Interviewer: The target is large ribosomal subunit protein eL18 from Methanosarcina acetivorans: MGKKSLVKLTRKTNPRIVSLILTLKERANGDSAPIWKDIAKRLEAPSRNYAAVNISKINRHTAEDDVLLIPGKVLGAGLLDHPVTIAALTFSDSAFEKITEAGGKCLSLEEIMEANPKGSGIRIFR

The starting antibody Fv, numbered sequentially along each chain, is: VH: EVQLVQSGAEVKKPGSSVKVSCKASGGTFSNSRISWVRQAPGQGLEWMGGILLVIGDTNYAQKFQGRVTITADESTSTAYMELSSLRSEDTAVYYCARRVKIGNKIEISWGQGTLVTVSS VL: NFMLTQPHSVSESPGKTVTISCTRSSGKFSKKNLYWYQQRPGSAPTTVIYRASNLHSGVPDRFSGSIDSSSNSASLTISGLKTEDEADYYCQSYDARVQTGVFGGGTKLTVL

This is the structural model for those sequences.
Amino acid sequence: MGKKSLVKLTRKTNPRIVSLILTLKERANGDSAPIWKDIAKRLEAPSRNYAAVNISKINRHTAEDDVLLIPGKVLGAGLLDHPVTIAALTFSDSAFEKITEAGGKCLSLEEIMEANPKGSGIRIFR
Amino acid sequence: EVQLVQSGAEVKKPGSSVKVSCKASGGTFSNSRISWVRQAPGQGLEWMGGILLVIGDTNYAQKFQGRVTITADESTSTAYMELSSLRSEDTAVYYCARRVKIGNKIEISWGQGTLVTVSS
Amino acid sequence: NFMLTQPHSVSESPGKTVTISCTRSSGKFSKKNLYWYQQRPGSAPTTVIYRASNLHSGVPDRFSGSIDSSSNSASLTISGLKTEDEADYYCQSYDARVQTGVFGGGTKLTVL
């Protein structure tokens, strides 16, 4: 871990985010999976810069069985008319309900890393 | 050009299990969904279940819940469907189908089918 | 769960147009999860239409698909009918509530 990365990490106050960033970097090296390093870098940024993605954008740009990773929050505005699997830091209550009611699945970033350590076939969505 | 090649026909006794394989040739295995569909003699198509390979997530029709298990082996590009506690009404041709998104298009390929006969 | 209802059989002469319906018993069709398959006698199914109206690769453009939301039904239309089109046709959709696929009962198309 470089000096600038270490400084950014010590500014984080949420211990789950700190642990997640470290896990992502370990997984990226151990599995030769650069997707996790990219996500770790995004999470080292201030939380105000994290992704915030509405259901409507997901509905427009995805098909059933797509698997997305959103490095941030999923918001509940709009309609979802097909099942998608979405991993994110958080989901609003409305987003969680809409994804589940459409037959999709909500995962944590930790869960998707365990399910697919190499990250192949996962779309990063911002 | 992805082809799906299934294992050969099987004759089984009631109460036993069968495991049908579905090998994807052409090598693009991990970014797809594999579904299993059966067709009893003279009948229509019946969806049994499927697996989303990106995350290994499985879904099964209620009728088969508890009797069917769908798995995959990425190293051999092969999916499997195992049906347990076989009955004579399980006599059917079993198909695998592979759905993959390529750009904005969807390609859905079907295996050749595997006849499973359940008789005493 | 919902059901997909298709006519048991349809027939038409070569060169004419035939329409095969697929009616959903409850809930709305989504264009993103409606499919049509063709199965010739003794053969595995092949894919004709994905996402309600898109031609699968290699399918002639005389095949088309649509959804009528007012009647909650889908249609497969075959114009310029050829004897090689004689087959069974199945619609399929997914029931998001129970995360399962649902097939219609199939329609036997006879080309007279």

Designer: All structures and binding changes here are computed predictions, not measurements.

Interviewer: How does VL Gln99Arg affect complex formation?

Designer: It is predicted to favour it, and this candidate becomes the baseline. Like glutamine, arginine at this CDR-L3 position rests against target Gly103 and hydrogen-bonds to its backbone. It also brings a like charge near target Lys105, so the contacts don't explain the gain.

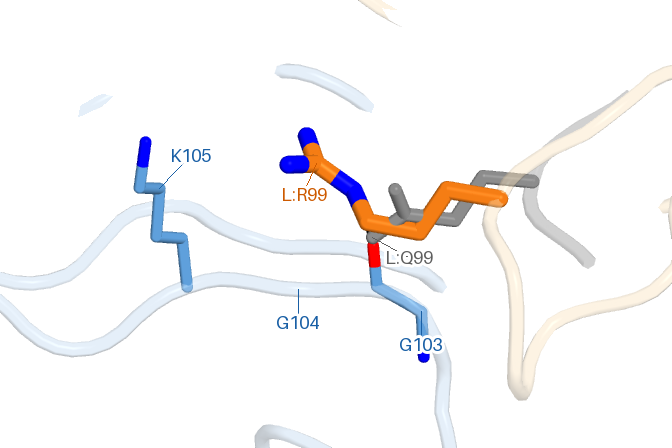
VL Gln99Arg, old side chain gray and new orange, with target Gly103, Gly104 and Lys105 in blue. The close-ups each come from a single predicted structure, whose polar contacts are dashed; some don't hold up in repeat predictions, and the text doesn't count them.

Interviewer: What's VL Ala96Lys likely to do to binding?

Designer: Likely diminish it, so alanine stays. Lysine keeps this CDR-L3 contact with target Ala102 and reaches Glu101, but forms no salt bridge. Meanwhile VL Arg99 loses its packing against target Gly103, suggesting that the longer side chain disturbs its neighbour.

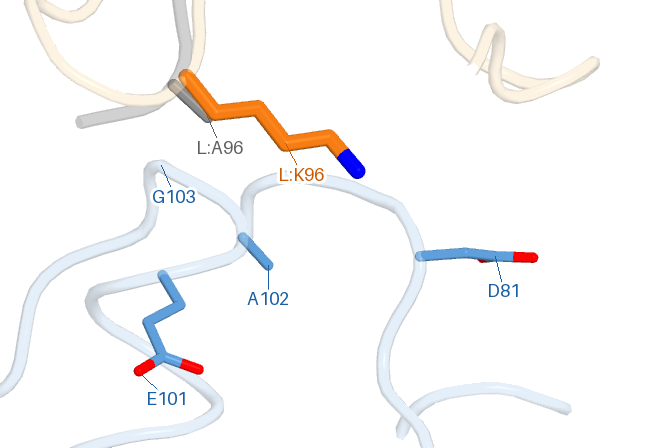
VL Ala96Lys with target Asp81, Glu101, Ala102 and Gly103.

Interviewer: Should VH Ser30Ile/VL Tyr94Phe bind worse than the baseline?

Designer: No, it is predicted to bind slightly better, and both substitutions carry forward. In CDR-H1, isoleucine settles against target Ser120, which serine only grazes. In CDR-L3, phenylalanine meets target Pro83, whereas tyrosine has no stable contact. Either addition of nonpolar packing could be responsible.

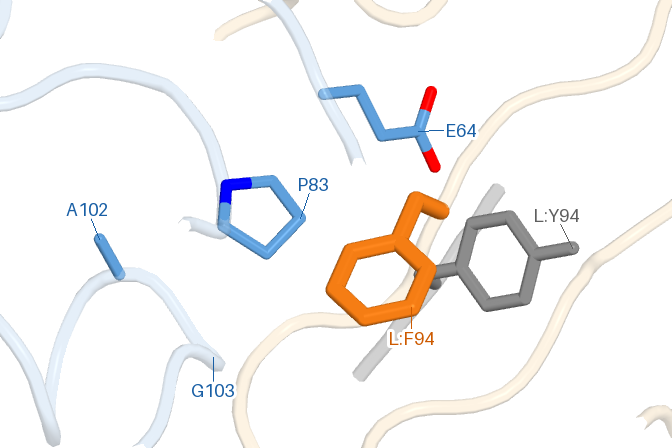
VL Tyr94Phe with target Glu64, Pro83, Ala102 and Gly103.

Interviewer: What would you expect from VH Ile30Thr/VH Arg33Thr?

Designer: Expect roughly unchanged binding, so the baseline stands. VH Thr30 only brushes target Ser120, and VH Thr33 replaces arginine's packing and salt bridge with a hydrogen bond to target Asp65. New packing elsewhere, including VH Leu52 against target Val67, may compensate.

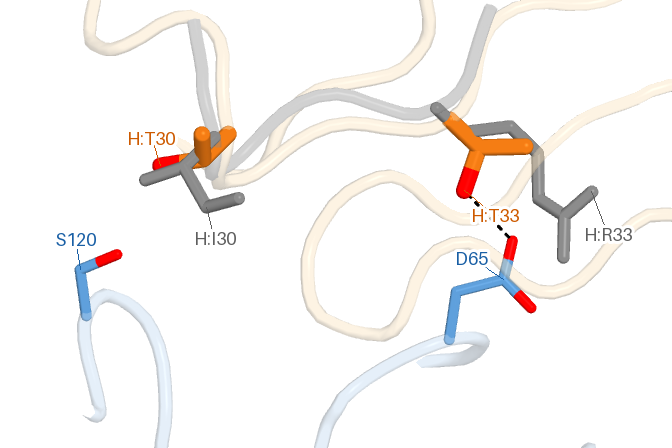
VH Ile30Thr/VH Arg33Thr with target Asp65 and Ser120.

Interviewer: Is VH Ile30Ser/VH Asn31Thr expected to increase affinity?

Designer: No, little change is expected, and neither is kept. Serine trades packing for a hydrogen bond to target Ser120, while VH position 31 stays at the fringe of the interface. Isoleucine therefore looks dispensable.

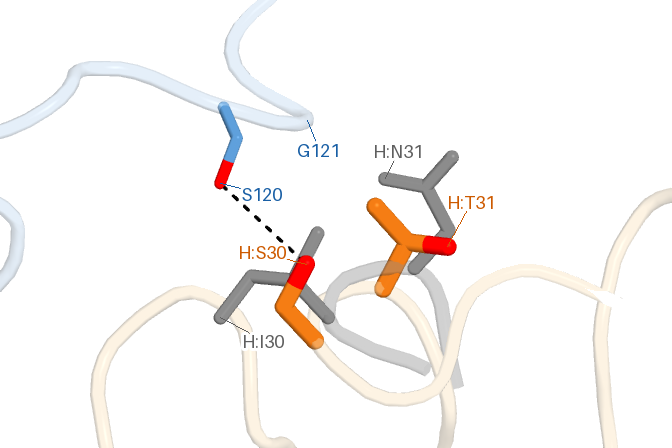
VH Ile30Ser/VH Asn31Thr with target Ser120 and Gly121.

Interviewer: What is the prediction for VH Arg99Lys/VL Ala96Lys?

Designer: Complex formation is predicted to be about unaffected, so the baseline holds. In CDR-H3, lysine preserves the salt bridges to target Glu64 and Asp65, though not arginine's packing and backbone hydrogen bond at Glu64. VL Lys96 still meets target Ala102. Why it is tolerated here but unfavourable alone is unclear.

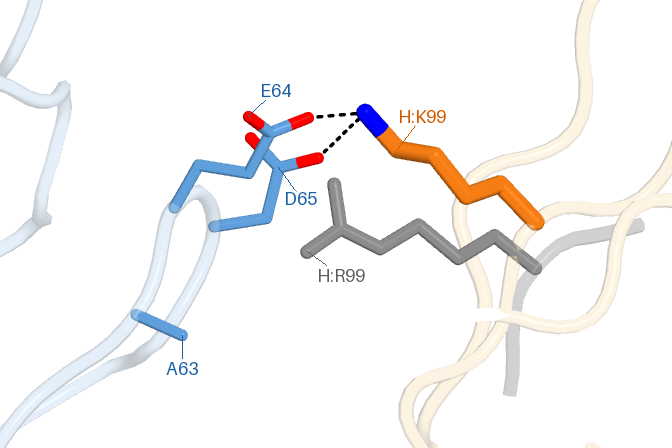
VH Arg99Lys with target Ala63, Glu64 and Asp65.

Interviewer: What's the likely effect of VH Val54Lys/VL Asn33Leu?

Designer: Enhanced binding is predicted, making this the new baseline. In CDR-H2, lysine retains valine's contacts with target Val67, Asn116 and Gly121, adding a hydrogen bond to the Gly121 backbone. In CDR-L1, leucine lies against target Glu64, His82 and Pro83, which asparagine merely skims. A nonpolar side chain plausibly suits those rings, though this candidate cannot separate the two effects.

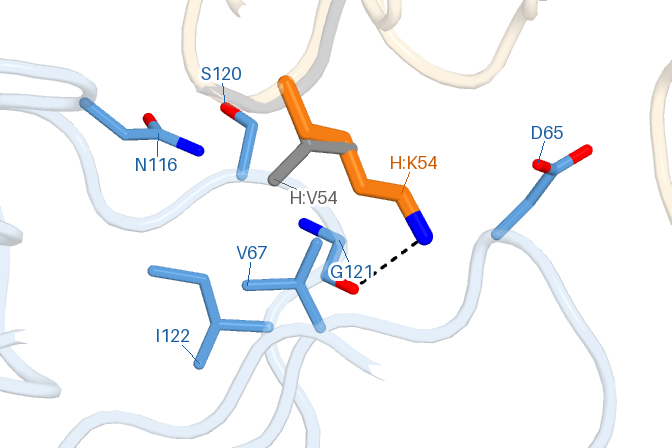
VH Val54Lys with target Val67, Asn116 and Gly121.

Interviewer: Should VH Lys54Met/VL Arg99Asp bind worse than that baseline?

Designer: Yes, it is predicted to, and both are dropped. Methionine keeps the packing and reaches target Ile122, but the hydrogen bonds to target Asn116 and Gly121 disappear. Aspartate gives up arginine's hold on target Gly103 and Lys105, and forms no salt bridge despite its complementary charge. Either loss could matter.

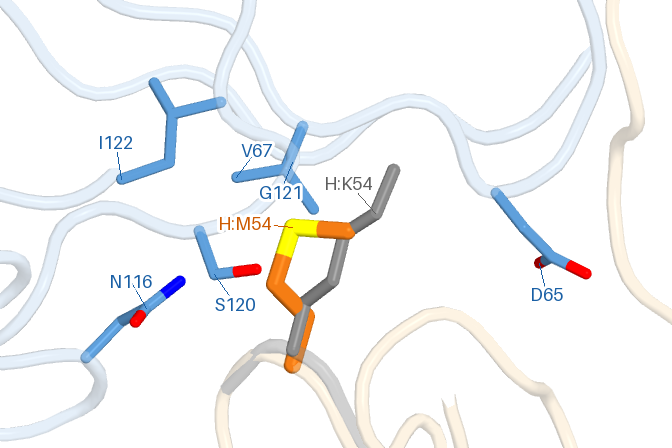
VH Lys54Met with target Val67, Asn116, Gly121 and Ile122.

Interviewer: What would you expect with VH Leu52Tyr/VL Tyr35Asp?

Designer: Expect much weaker binding, so neither stays. VH Tyr52 keeps leucine's contact with target Asp65, bonds to its backbone and reaches Val67. VL Asp35, however, loses tyrosine's hydrogen bond to target Glu64 and may put negative charge near an acidic loop. VH Arg33 and VH Arg99 also lose packing against that loop, so either charge or bulk could be responsible.

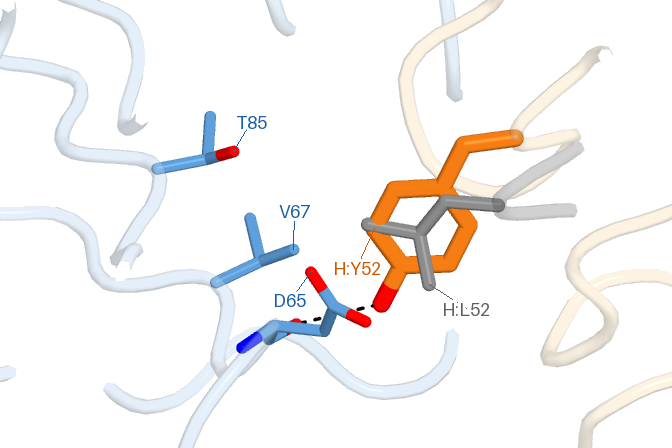
VH Leu52Tyr with target Asp65, Val67 and Thr85.

Interviewer: Is VL Lys28Arg expected to raise affinity?

Designer: No, it is expected to stay about level, and lysine remains. Neither side chain at this CDR-L1 position makes lasting contact with the target. The salt bridge from VH Lys101 to target Asp66 disappears without evident cost.

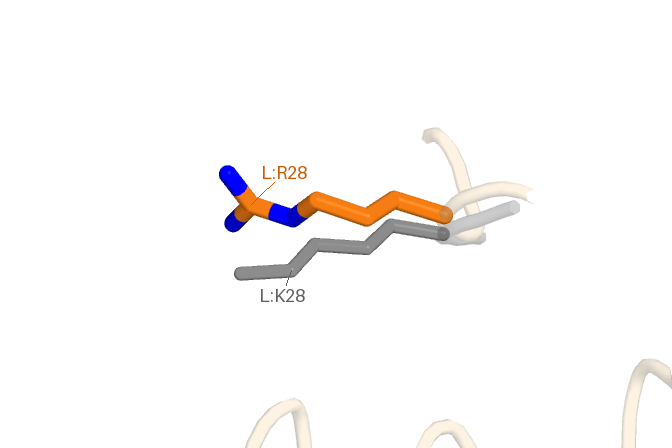
VL Lys28Arg, with no target residue close enough to draw.

Interviewer: How does VL Ser30Tyr/VL Phe94Val affect complex formation?

Designer: It is predicted to disfavour it, so the baseline is unchanged. Tyrosine leans on target Asp81 but loses serine's hydrogen bond to that backbone. Valine, perhaps too short, loses phenylalanine's contact with target Pro83. The salt bridge from VL Lys32 to target Asp81 goes too, so several losses may contribute.

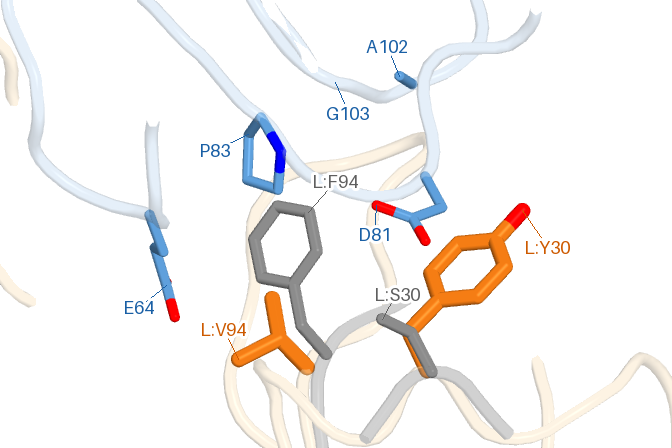
VL Ser30Tyr/VL Phe94Val with target Glu64, Asp81 and Pro83.

Interviewer: What's VH Leu52Asn likely to do?

Designer: It is predicted to diminish binding, so leucine stays. Asparagine exchanges packing against target Asp65 for a hydrogen bond to its backbone, while nearby VH Lys54 lets go of target Gly121. Leucine's nonpolar bulk may seat CDR-H2 in a way the polar bond cannot.

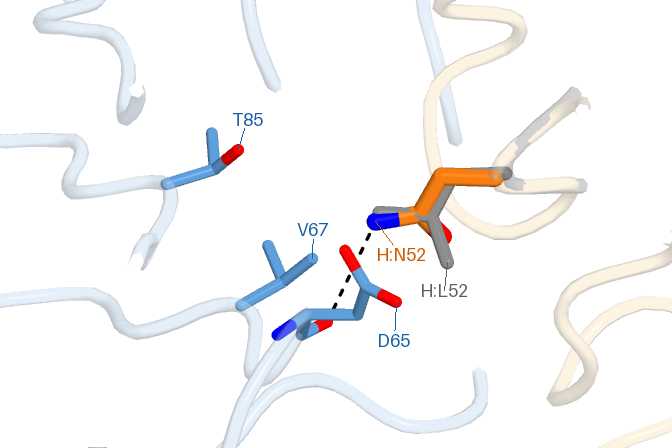
VH Leu52Asn with target Asp65, Val67 and Thr85.

Interviewer: Should VH Arg99Lys/VL Gly101Trp bind worse?

Designer: No, the prediction is about the same, and neither is adopted. Lysine again sheds packing but keeps the salt bridges to target Glu64 and Asp65, suggesting that charge is the main requirement. In CDR-L3, tryptophan replaces a glycine with no steady contact and scarcely reaches target Glu64.

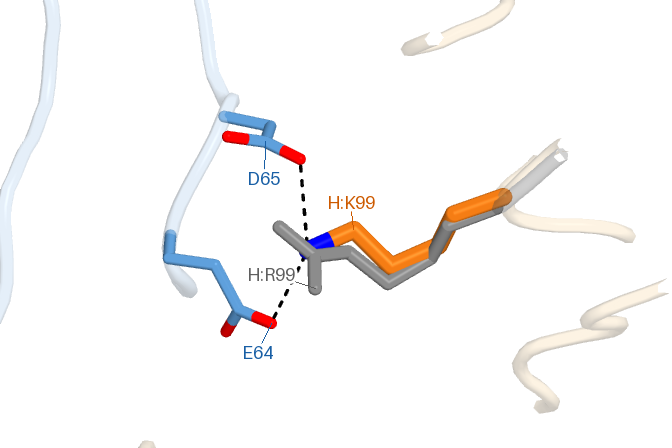
VH Arg99Lys with target Glu64 and Asp65.

Interviewer: What do you expect from VH Ile55Val?

Designer: Expect similar binding, with isoleucine retained. The smaller valine loses target Ala115 but still covers Val67 and Thr85, which appears to be enough for this largely nonpolar patch.

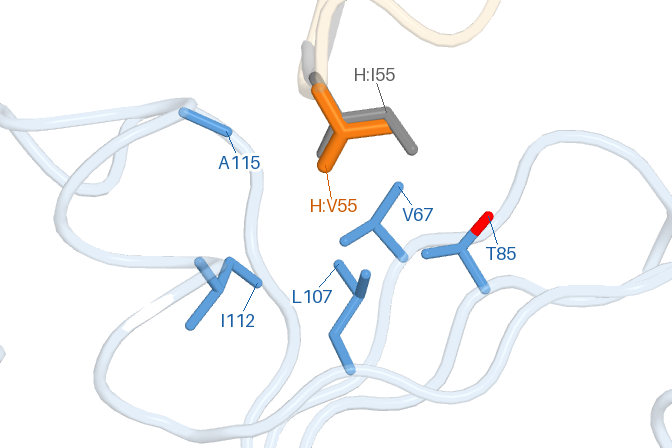
VH Ile55Val with target Val67, Thr85 and Ala115.

Interviewer: Is VH Lys54Val/VH Arg99Lys expected to increase affinity?

Designer: No real change is expected, so the baseline stands. Valine gives up the hydrogen bond to target Gly121, and VH Lys99 maintains the salt bridges. That hints that VL Leu33 supplies much of the earlier gain, although it is never changed alone.

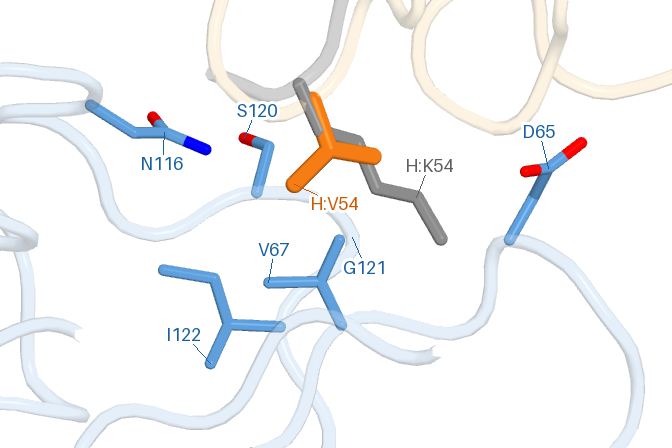
VH Lys54Val with target Val67, Asn116 and Gly121.

Interviewer: What do you predict for VH Asp57Glu?

Designer: Complex formation is predicted to be disfavoured, so aspartate stays in CDR-H2. Glutamate preserves the salt bridge with target Lys105, but both this position and VL Arg99 stop packing against that lysine. With the charge unchanged, the extra length probably spoils the fit.

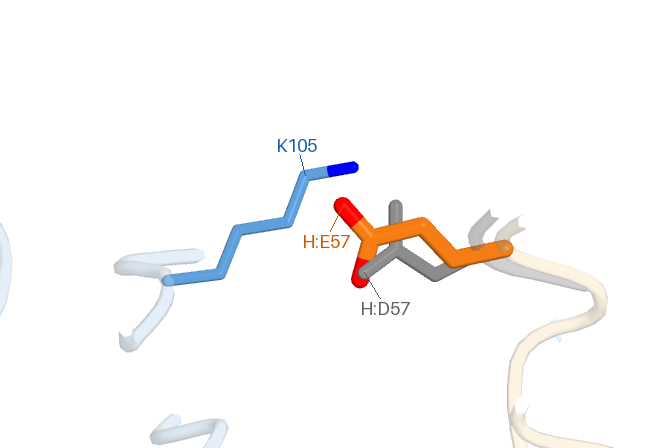
VH Asp57Glu with target Lys105.

Interviewer: What's VH Lys54Ala/VL Ala96Pro likely to do to binding?

Designer: Likely very little, and neither carries forward. Alanine loses the contacts with target Val67 and Gly121, yet its backbone still hydrogen-bonds to target Asn116. Proline sits against target Ala102 as VL Ala96 does. The side chain at VH position 54 may matter less than its backbone.

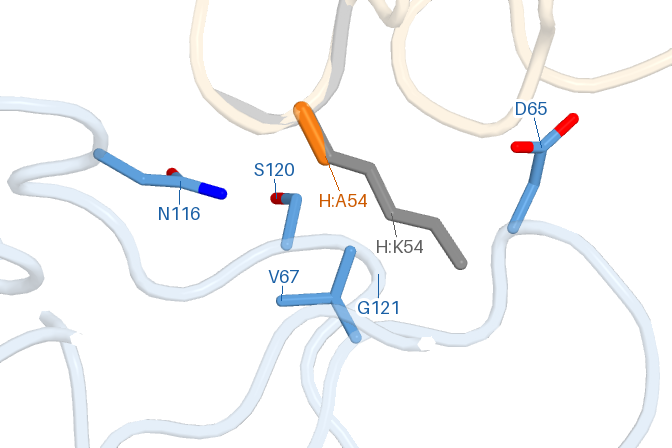
VH Lys54Ala with target Val67, Asn116 and Gly121.

Interviewer: Should VL Gly101Trp alone bind worse than the baseline?

Designer: No, it is modelled as about equal, so glycine remains. Here tryptophan does lie against target Glu64, but VL Leu33 loses target His82. The large ring may simply trade one contact for another.

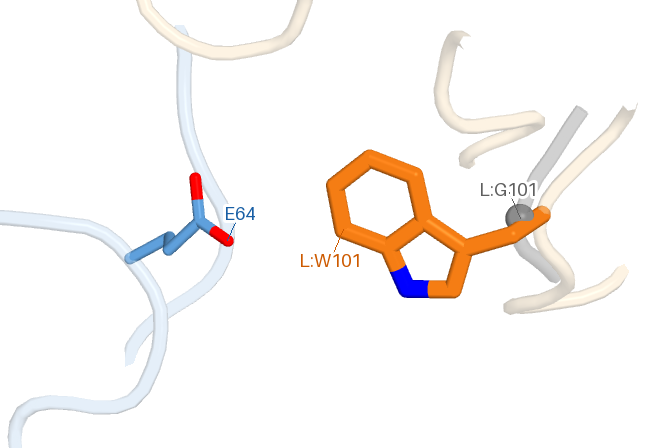
VL Gly101Trp with target Glu64.

Interviewer: What would you expect from VH Leu53Ile/VH Lys54Ile?

Designer: Expect much the same binding, and neither is kept. VH position 53 has no steady target contact either way. VH Ile54 loses the hydrogen bond to target Gly121 but preserves the packing and the backbone bond to target Asn116, just as valine does.

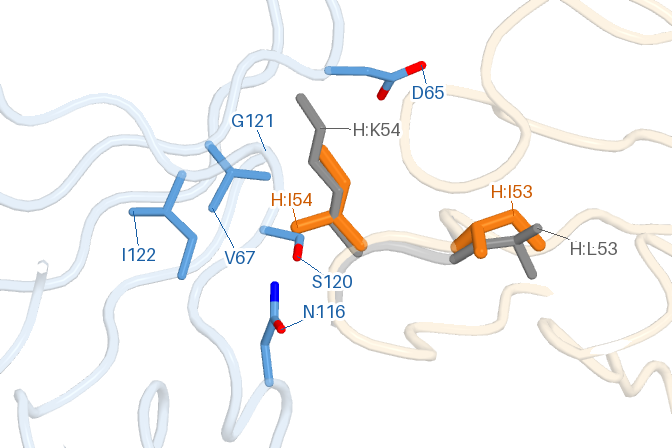
VH Leu53Ile/VH Lys54Ile with target Val67, Asn116 and Gly121.

Interviewer: Which design comes out best overall?

Designer: The one carrying VH Ser30Ile/VH Val54Lys/VL Asn33Leu/VL Tyr94Phe/VL Gln99Arg. It has a confidently modelled interface and is predicted to bind far better than the start. Its sequence is: VH: EVQLVQSGAEVKKPGSSVKVSCKASGGTFINSRISWVRQAPGQGLEWMGGILLKIGDTNYAQKFQGRVTITADESTSTAYMELSSLRSEDTAVYYCARRVKIGNKIEISWGQGTLVTVSS VL: NFMLTQPHSVSESPGKTVTISCTRSSGKFSKKLLYWYQQRPGSAPTTVIYRASNLHSGVPDRFSGSIDSSSNSASLTISGLKTEDEADYYCQSFDARVRTGVFGGGTKLTVL

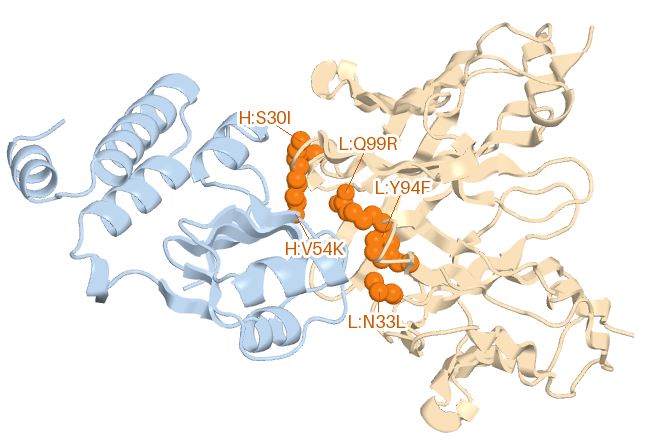
The final complex, target pale blue and binder pale orange, with side chains that differ from the start as orange spheres.

Interviewer: What does this target want from a binder?

Designer: The predictions favour positive charge facing the target's acidic Glu64, Asp65 and Asp66, supplied by VH Arg33, VH Arg99 and VH Lys101, with VL Tyr35 adding a hydrogen bond. Lysine appears acceptable at VH 99, and threonine at VH 33.

Around those charges, they favour nonpolar packing: VL Leu33 and VL Phe94 at target Pro83, VH Leu52 at target Asp65, and isoleucine or valine at VH 55 over target Val67 and Thr85. VL Ser30 and VL Lys32 provide polar contacts to target Asp81, while the short VH Asp57 pairs with target Lys105 and VL Arg99 holds target Gly103. VH 54 accepts varied side chains in candidates that keep its backbone bond to target Asn116.

The predictions argue against asparagine at VH 52, glutamate at VH 57 and lysine alone at VL 96. They also disfavour the pairs VH Lys54Met/VL Arg99Asp, VL Ser30Tyr/VL Phe94Val and especially VH Leu52Tyr/VL Tyr35Asp, each of which gives up existing hydrogen bonding and packing.